The target is a B30.2/SPRY domain-containing protein from Clupeocephala.

Target sequence: DSCELTIDTNTVNGGLKLSDNNRKVTYVEEDQLYPDHPDRFDSYHQLLCRTGLTGRCYWEVEWSGSVYVSVSYRRIGRKGNSKDCWFGMNDQSWSLRCSDGGYSVRHNEIRTLITSISSSSSSGRVAVYVDCPAGSLSFYRVSSDTLIHLHTFSTTFTEPLYPGFWFWPGSSVSLC

Starting minibinder sequence: ELDAEIIRAVKAAKTLQEAAREFVEIVDRLARERGGEVDTQRQDELLDQFYLLFIKRRDEKRQ

This is the structural model for those sequences.
């Protein structure tokens, strides 16, 4: 069920820099001057991956700083700063916040703090498992050889799901 | 009170990274004034409020 993610470069906000053969994304203050595109997030520091998921998929990312590791329907808003454009702030997206303050999940503006894990690190590795037919989306912390369950959303997915990321200043994500 | 300080910091900052540094300093100072306790369950909510205020101000200037 392992899935290889690729970044949809047409969605990447201008404050996000791609490196390592488009496998790493970093928040930078310098505008990257990407061409205008209807699919590009022009306000939030976000991006989507290219392939819509309709089955079962597992992937891992390494994060640094403070990020949301998310999945979203493709129709999420791209332009402006309304809640319809921000991962976890609408009914189209589901997010895991990763930071030195710990982990929390967010969907439809509702935040749930993950209290089963104590965290003091500004970087780490997380895993995501989605079973689209079953309506299941699960997040894990990866520690050495161990998956530690963080949260499972149970719902009905009515459209293909796209992985996506949001970045706080100085943060980064590497696709694994 | 917290909202007002955050709004002033957002208005004064030139970059989101600068604004983020000021926000952390404000939160740290207020925790010390309250006897050292910060509501860690609400830290991410405050960061999200701050981010959104900054983004809205930035977007207004771009108009």
């Amino acid at each position: 069920d392992s899935c290889e993610l690729t970044i949809d470069t047409n969605t990447v906000n201008g404050g996000l820099k791609l490196s390592d053969n488009n496998r790493k994304v970093t928040y930078v203050e310098e505008d990257q001057l990407y061409p205008d595109h209807p699919d590009r997030f022009d306000s939030y520091h976000q991006l989507l991956c290219r392939t819509g998921l309709t089955g079962r998929c597992y992937w891992e990312v390494e994060w640094s700083g403070s990020v949301y590791v998310s999945v979203s329907y493709r129709r999420i808003g791209r332009k402006g700063n309304s809640k319809d454009c921000w991962f976890g702030m609408n009914d189209q997206s589901w997010s895991l916040r990763c930071s030195d303050g710990g982990y929390s999940v967010r969907h439809n503006e509702i935040r749930t703090l993950i209290t089963s894990i104590s965290s003091s690190s500004s970087s780490g590795r997380v895993a995501v498992y989605v079973d689209c037919p079953a309506g299941s989306l699960s997040f894990y912390r990866v520690s050495s050889d161990t998956l530690i369950h963080l949260h499972t959303f149970s719902t009905t997915f009515t459209e293909p799901l796209y992985p996506g990321f949001w970045f706080w200043p100085g943060s980064s994500v590497s696709l694994c | 009170e917290l909202d007002a300080e955050i709004i002033r910091a957002v208005k004064a900052a030139k970059t989101l990274q600068e604004a983020a540094r000021e926000f952390v300093e404000i939160v740290d100072r207020l925790a010390r004034e309250r006897g050292g306790e910060v509501d860690t369950q609400r830290q991410d909510e405050l960061l999200d409020q701050f981010y959104l205020l900054f983004i809205k101000r930035r977007d207004e200037k771009r108009q």

All structures and effects on binding described here are computed predictions, not measurements.

## Candidate 1

Variant p.Asp44Tyr + p.Tyr51Glu is predicted to behave as a severely compromised binder relative to the starting design, which remains the current lead. Both positions lie in binder helix 3. Originally, Asp44 forms a salt bridge with target Arg111 and a hydrogen bond with target Ser104, while Tyr51 sits among target Tyr44, His45, Trp86, Trp166 and Trp168. The variant cannot be placed reliably on the target. Removing an acid from a basic patch and putting one in an aromatic pocket could each be responsible.

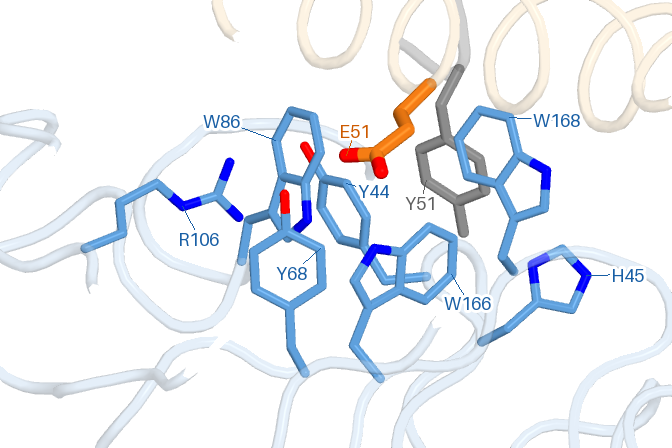
Substitution p.Tyr51Glu near target Tyr44, His45, Trp86, Trp166 and Trp168, with the old side chain in gray, the new one in orange and target residues in blue. These views use one predicted model apiece and draw its polar contacts as dashes; the description keeps to bonds found in a majority of the models.

## Candidate 2

If p.Arg58Tyr goes ahead, the current lead is expected to remain the better binder. Arg58, late in binder helix 3, hydrogen-bonds to the side chain and backbone of target Ser43, whereas tyrosine finds no lasting partner. Binder Tyr51 also loses touch with target Trp168, and binder Lys56 gives up its hydrogen bond to target Asn81. A flexible donor probably reaches this loop more easily than a rigid ring does.

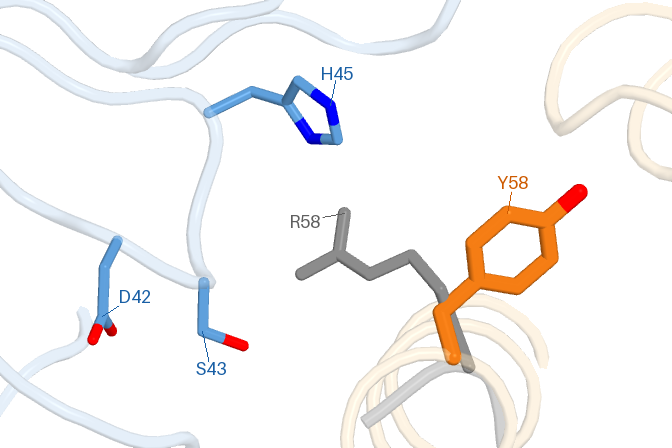
Substitution p.Arg58Tyr near target Asp42, Ser43 and His45.

## Candidate 3

Following p.Ile55Arg + p.Lys56Arg, predicted binding falls sharply below that of the current lead. In binder helix 3, Ile55 only grazes target Ser43, His45 and Asn81, and Lys56 hydrogen-bonds to that asparagine. Adjacent arginines may crowd these loops, but the variant yields no dependable binding mode in which to examine this.

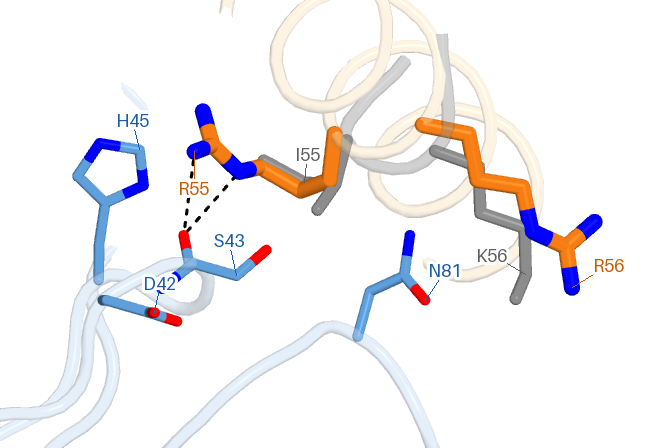
Substitutions p.Ile55Arg + p.Lys56Arg near target Asp42, Ser43, His45 and Asn81.

## Candidate 4

One would expect the p.Asp44Glu + p.Asp48Tyr variant to bind about as tightly as the current lead, which is retained. Binder Glu44 preserves the aspartate's links to target Ser104 and Arg111. One turn along helix 3, Tyr48 gives up salt bridges to target Arg97, Arg106 and Arg111, but hydrogen-bonds to target Tyr68 and Arg106 and lies against target Trp86 and Met89. These interactions may offset the lost charge, at least with glutamate at position 44.

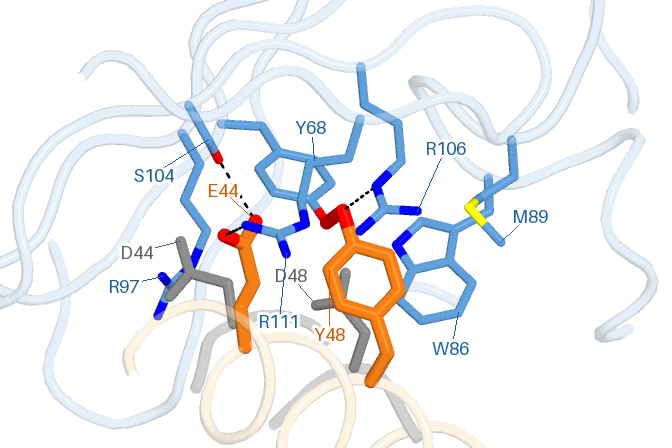
Substitutions p.Asp44Glu + p.Asp48Tyr near target Tyr68, Trp86, Met89, Arg97, Ser104, Arg106 and Arg111.

## Candidate 5

Variant p.Leu52Tyr behaves in the prediction much like the current lead and is not adopted. Leu52, in binder helix 3, rests against target Tyr44 and Trp86. Tyrosine keeps these contacts and also reaches target Lys83, so the site appears to accommodate extra bulk without rewarding it.

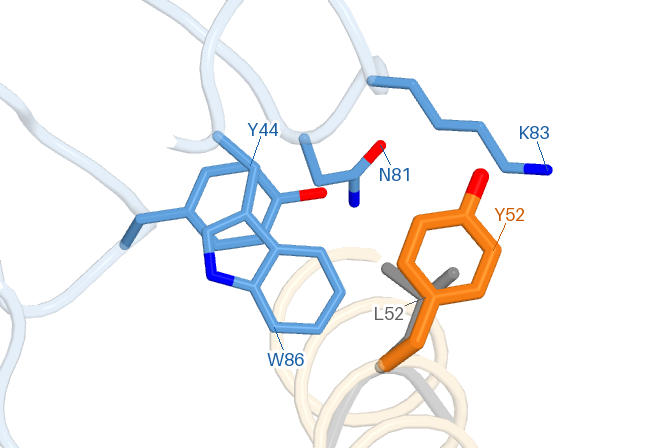
Substitution p.Leu52Tyr near target Tyr44, Lys83 and Trp86.

## Candidate 6

If p.Gln17Ser goes ahead, the current lead is predicted to be outperformed, and the substitution is carried forward. Gln17, in binder helix 2, touches target Glu29 and Pro169 and makes a backbone hydrogen bond with the glutamate. Serine lets go of the proline but keeps the backbone bond and adds one from its side chain. A short hydroxyl donor plausibly suits this carboxylate. Binder Leu47 also gains contact with target Arg97.

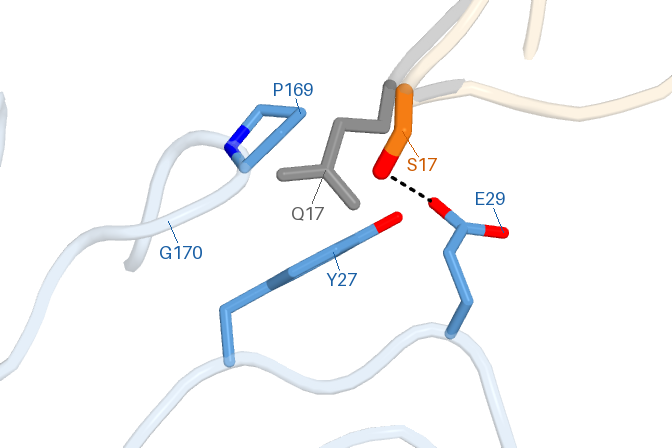
Substitution p.Gln17Ser near target Tyr27, Glu29 and Pro169.

## Candidate 7

Following p.Glu25Lys + p.Leu52Gly, modelled binding is enhanced, and this variant becomes the current lead. Position 25, in binder helix 2, has no persistent target contact before or after. Gly52 abandons the leucine's packing against target Tyr44 and only brushes target Trp86.

Nearby, the salt bridge to target Arg97 passes from binder Asp48 to Asp44, and binder Ile55 meets target Ser43. Binder Phe50 loses contact with target Trp168, and binder Lys56 its hydrogen bond to target Asn81. Helix 3 may settle differently, but the gain cannot be assigned to either substitution.

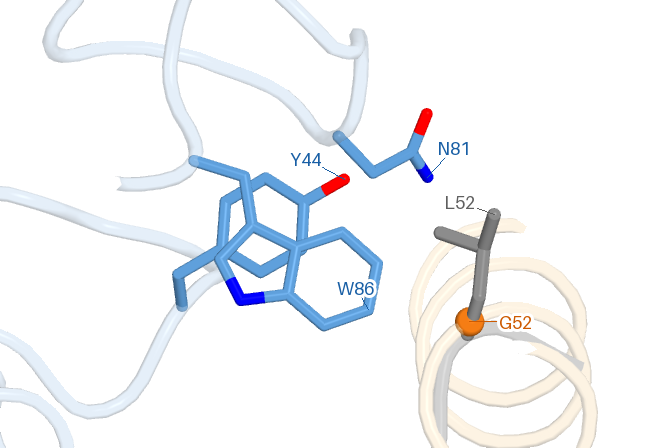
Substitution p.Leu52Gly near target Tyr44, Asn81 and Trp86.

## Candidate 8

One would expect the p.Leu47Phe variant to bind more weakly than the current lead. Leu47, in binder helix 3, fits against target Arg97, Trp166 and Trp168, of which phenylalanine retains only Trp168. The hydrogen bonds from binder Thr40 to the target Gly101 backbone and from binder Asp44 to target Ser104 disappear. Although binder Asp48 and Phe50 recover their earlier contacts, the larger ring seems to disturb the seating of the helix.

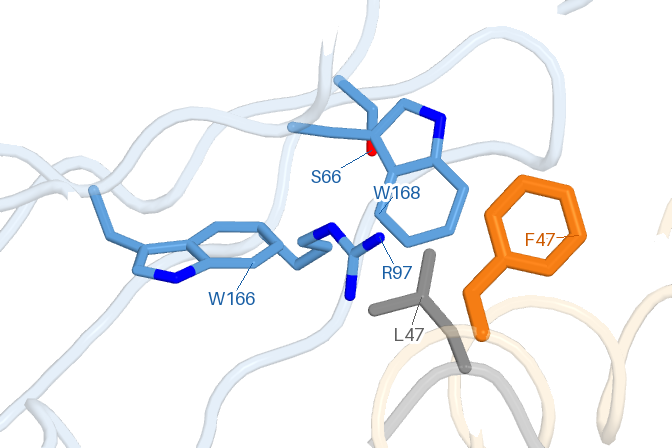
Substitution p.Leu47Phe near target Arg97, Trp166 and Trp168.

## Candidate 9

Variant p.Phe23Tyr + p.Arg42Leu is predicted to behave as an improved binder and takes over as the current lead. Tyr23, in binder helix 2, lies against target Trp168 just as the phenylalanine does. Position 42, in helix 3, does not engage the target consistently with either residue. The contacts therefore explain neither the gain nor which substitution supplies it.

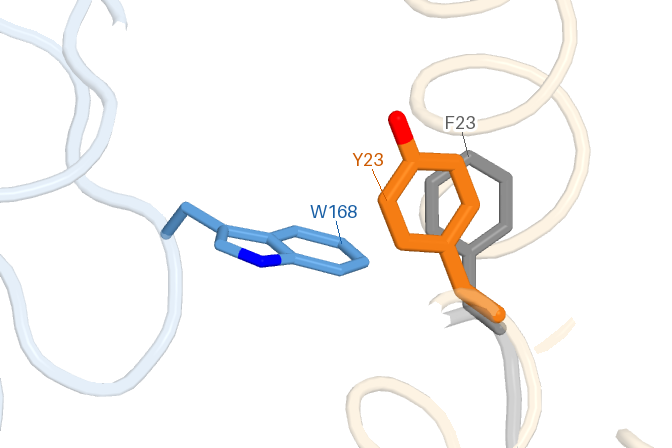
Substitution p.Phe23Tyr beside target Trp168.

## Candidate 10

If p.Thr40Gln + p.Tyr51Val goes ahead, the current lead is expected to be by far the better binder. Early in binder helix 3, Gln40 still touches target Gly101 and Leu113 but lacks the threonine's hydrogen bond to the Gly101 backbone. Val51 stays against target Trp86, Trp166 and Trp168, yet loses the tyrosine's packing with target Tyr44 and His45 and its hydrogen bonds to target His45 and Trp166. Binder Asp44 also parts from target Arg111. Valine probably underfills the pocket, although both substitutions may contribute.

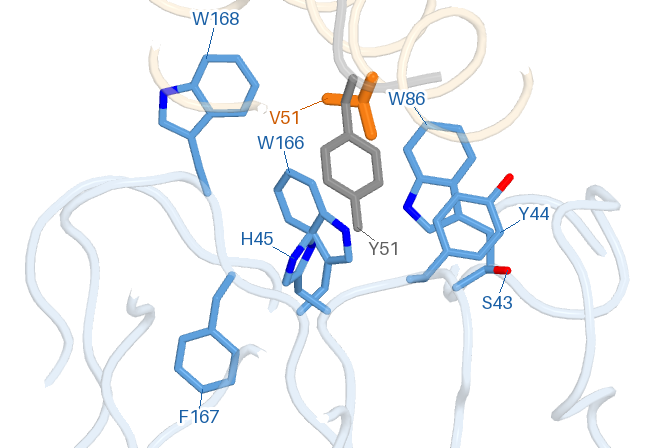
Substitution p.Tyr51Val near target Tyr44, His45, Trp86, Trp166 and Trp168.

## Candidate 11

Following p.Asp44Phe + p.Tyr51Val, predicted binding is greatly reduced from that of the current lead, and no credible arrangement of the complex emerges. Binder Phe44 cannot reproduce the aspartate's salt bridges with target Arg97 and Arg111, and binder Val51 has neither the ring nor the hydroxyl of tyrosine. As in candidate 1, the two positions change together, so their effects cannot be separated.

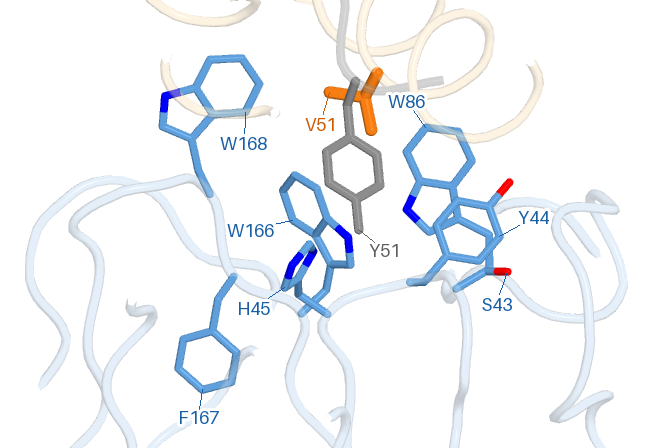
Substitution p.Tyr51Val amid target Ser43, Tyr44, His45, Trp86, Trp166 and Trp168.

## Candidate 12

One would expect the p.Asp59Lys variant to hold the target less tightly than the current lead does. Near the end of binder helix 3, Asp59 hydrogen-bonds to target Ser43 and Asn81, whereas lysine merely skims target Gly80 and Asn81. The likely cause is the replacement of a short hydrogen-bond acceptor with a long, positively charged donor.

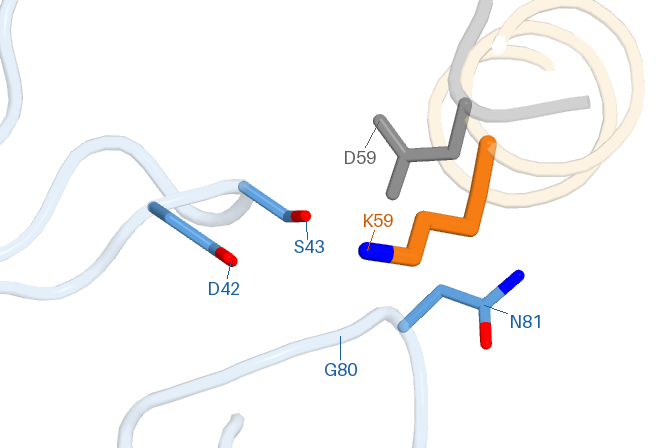
Substitution p.Asp59Lys near target Ser43, Gly80 and Asn81.

## Candidate 13

Variant p.Ser17Leu + p.Ile55His behaves in the model as a much poorer binder than the current lead. Binder Leu17 touches target Glu29 but forms neither the backbone nor the side-chain hydrogen bond of serine. Binder His55 is more engaged than the isoleucine, hydrogen-bonding to target Ser43 and, through its backbone, to target Asn81, while resting on target Tyr44. However, binder Arg58 loses its bond to the target Ser43 backbone. The new contacts apparently fail to compensate for those displaced.

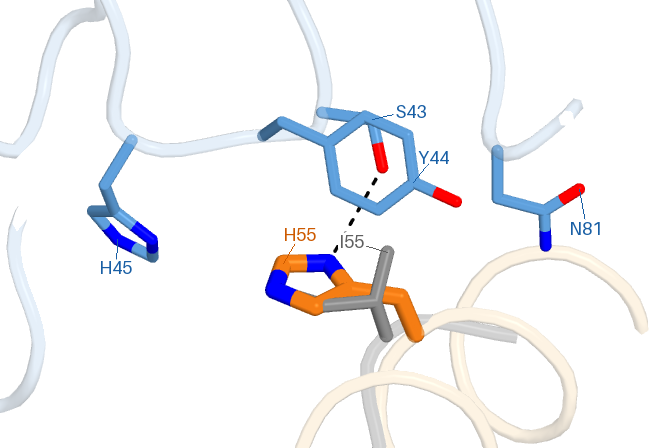
Substitution p.Ile55His near target Ser43, Tyr44, His45 and Asn81.

## Candidate 14

If p.Ala20Glu + p.Leu47Lys goes ahead, the current lead is predicted to remain superior by a wide margin. Ala20, in binder helix 2, nestles against target Trp168 and Pro169. Glutamate hydrogen-bonds to the tryptophan but leaves the proline, and binder Tyr23 loses its contact with the same tryptophan. Binder Lys47 no longer packs against target Trp166 and brings a positive charge close to target Arg97. Repulsion and poorer nonpolar packing are both plausible causes.

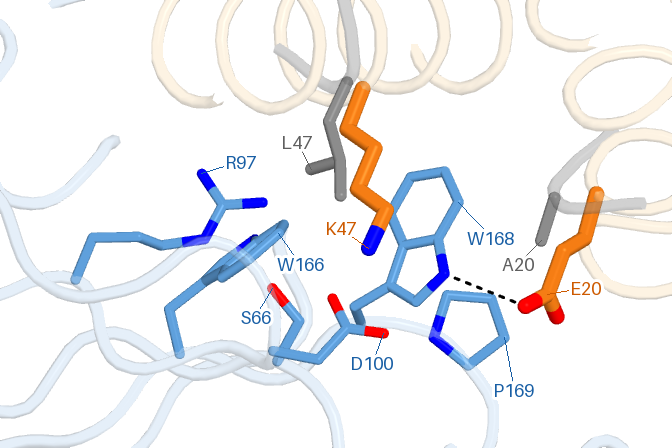
Substitutions p.Ala20Glu + p.Leu47Lys near target Arg97, Trp166, Trp168 and Pro169.

## Candidate 15

Following p.Ala20Lys + p.Asp48Ile, computed binding drops far below that of the current lead. Binder Lys20 keeps the alanine's contacts and adds a hydrogen bond to the target Pro169 backbone. Binder Ile48 retains only target Trp86, forfeiting the hydrogen bond to target Tyr68 and the salt bridges to target Arg106 and Arg111. Binder Asp44 also loses its bond to target Ser104. Unlike the tyrosine of candidate 4, isoleucine offers no substitute polar group, which may explain the decline, though a cost from Lys20 is not excluded.

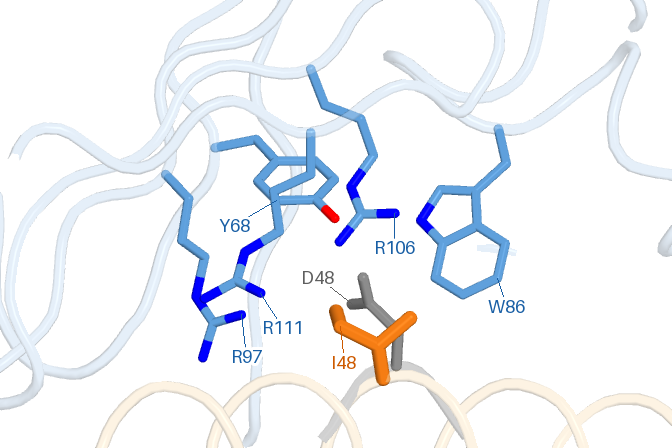
Substitution p.Asp48Ile near target Tyr68, Trp86, Arg106 and Arg111.

## Candidate 16

One would expect the p.Leu16Ile + p.Ser17Glu variant to bind far more weakly than the current lead. At the start of binder helix 2, Ile16 keeps target Pro169 but loses the leucine's contact with target Tyr27. Neither position now hydrogen-bonds to target Glu29, and binder Glu17 places a like charge beside it. Binder Ala20 and Tyr23 also lose contact with target Pro169 and Trp168, respectively. Repulsion and altered branching may together loosen this helix from the target.

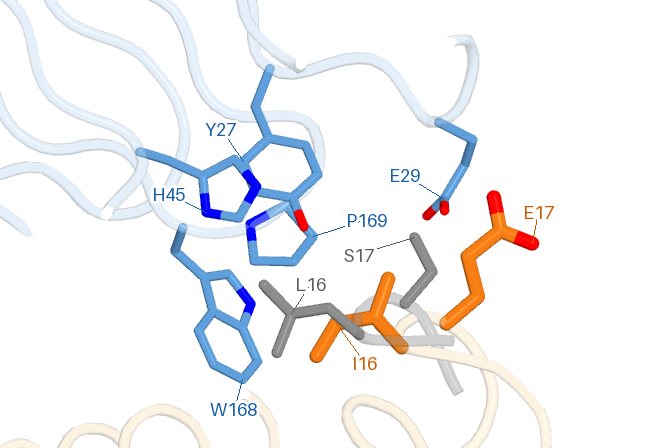
Substitutions p.Leu16Ile + p.Ser17Glu near target Tyr27, Glu29, Trp168 and Pro169.

## Candidate 17

Variant p.Ser17Arg + p.Ala20Asn is predicted to behave as a weaker binder than the current lead. Binder Arg17 keeps the backbone hydrogen bond to target Glu29 but loses the side-chain bond and, despite its charge, forms no salt bridge. Binder Asn20 hydrogen-bonds to target Trp168 and leaves target Pro169, while binder Leu16 gains contact with that tryptophan and Tyr23 loses it. The pattern suggests that small residues fit this face of helix 2 better.

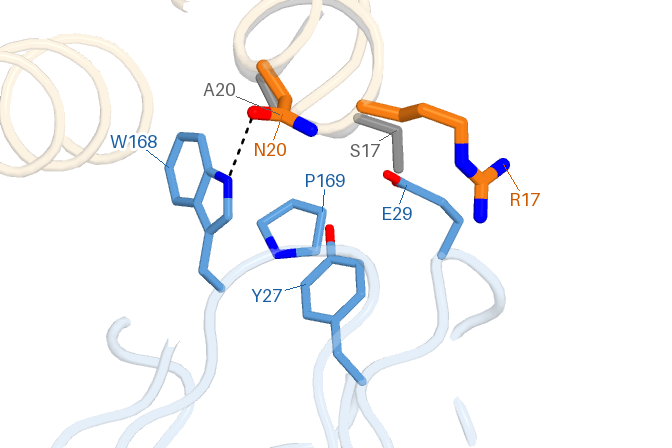
Substitutions p.Ser17Arg + p.Ala20Asn near target Glu29, Trp168 and Pro169.

## Candidate 18

If p.Val38Glu + p.Leu47Lys goes ahead, the current lead is expected to be much the stronger binder. Position 38, in the binder loop before helix 3, has no regular target contact with either residue. Binder Lys47 keeps target Trp168 but loses the leucine's packing against target Arg97 and Trp166, and binder Thr40 leaves target Leu113. New salt bridges from binder Glu45 to target Arg106 and Arg111 do not appear to compensate. Lys47, shared with candidate 14, is the likelier cause, although it is never tested alone.

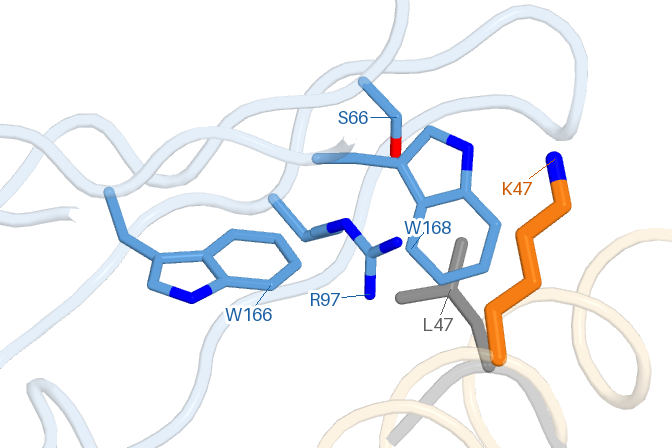
Substitution p.Leu47Lys near target Arg97, Trp166 and Trp168.

## Final design and target preferences

The best design overall is candidate 9, which carries p.Gln17Ser + p.Phe23Tyr + p.Glu25Lys + p.Arg42Leu + p.Leu52Gly. It is predicted to bind far better than the starting design, with a confidently modelled interface.

Final sequence: ELDAEIIRAVKAAKTLSEAAREYVKIVDRLARERGGEVDTQLQDELLDQFYGLFIKRRDEKRQ

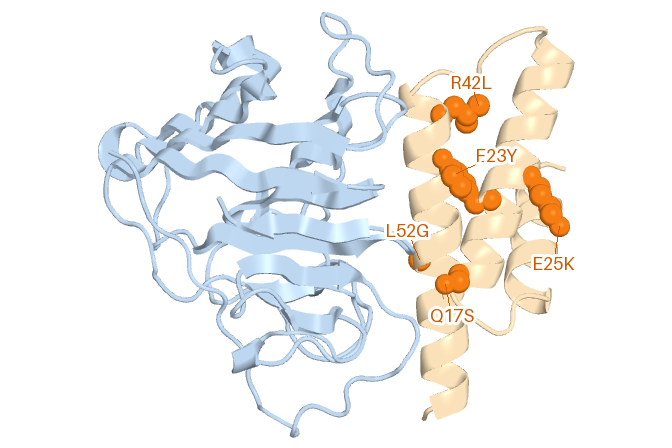
The whole final complex, with the target in pale blue, the binder in pale orange and side chains that differ from the start as orange spheres.

In binder helix 3, the predictions favor tyrosine at position 51, where it fills the target's aromatic pocket and hydrogen-bonds to target His45 and Trp166. They favor leucine over phenylalanine or lysine at 47. The target's arginine patch appears to want an acid at binder position 44 and a hydrogen-bonding residue at 48, either aspartate or, alongside Glu44, tyrosine. Binder Thr40, Arg58 and Asp59 supply hydrogen bonds to the flanking target loops, while position 52 tolerates very different sizes.

In binder helix 2, the predictions favor serine at 17 beside target Glu29, with Leu16, a small residue at 20 and an aromatic at 23 covering target Tyr27, Pro169 and Trp168. They disfavor like charges beside target Glu29 or Arg97, aromatics at binder position 44, long or polar side chains at 20, and valine or glutamate at 51. These particular cautions rest on paired substitutions, so the individual costs remain inferred.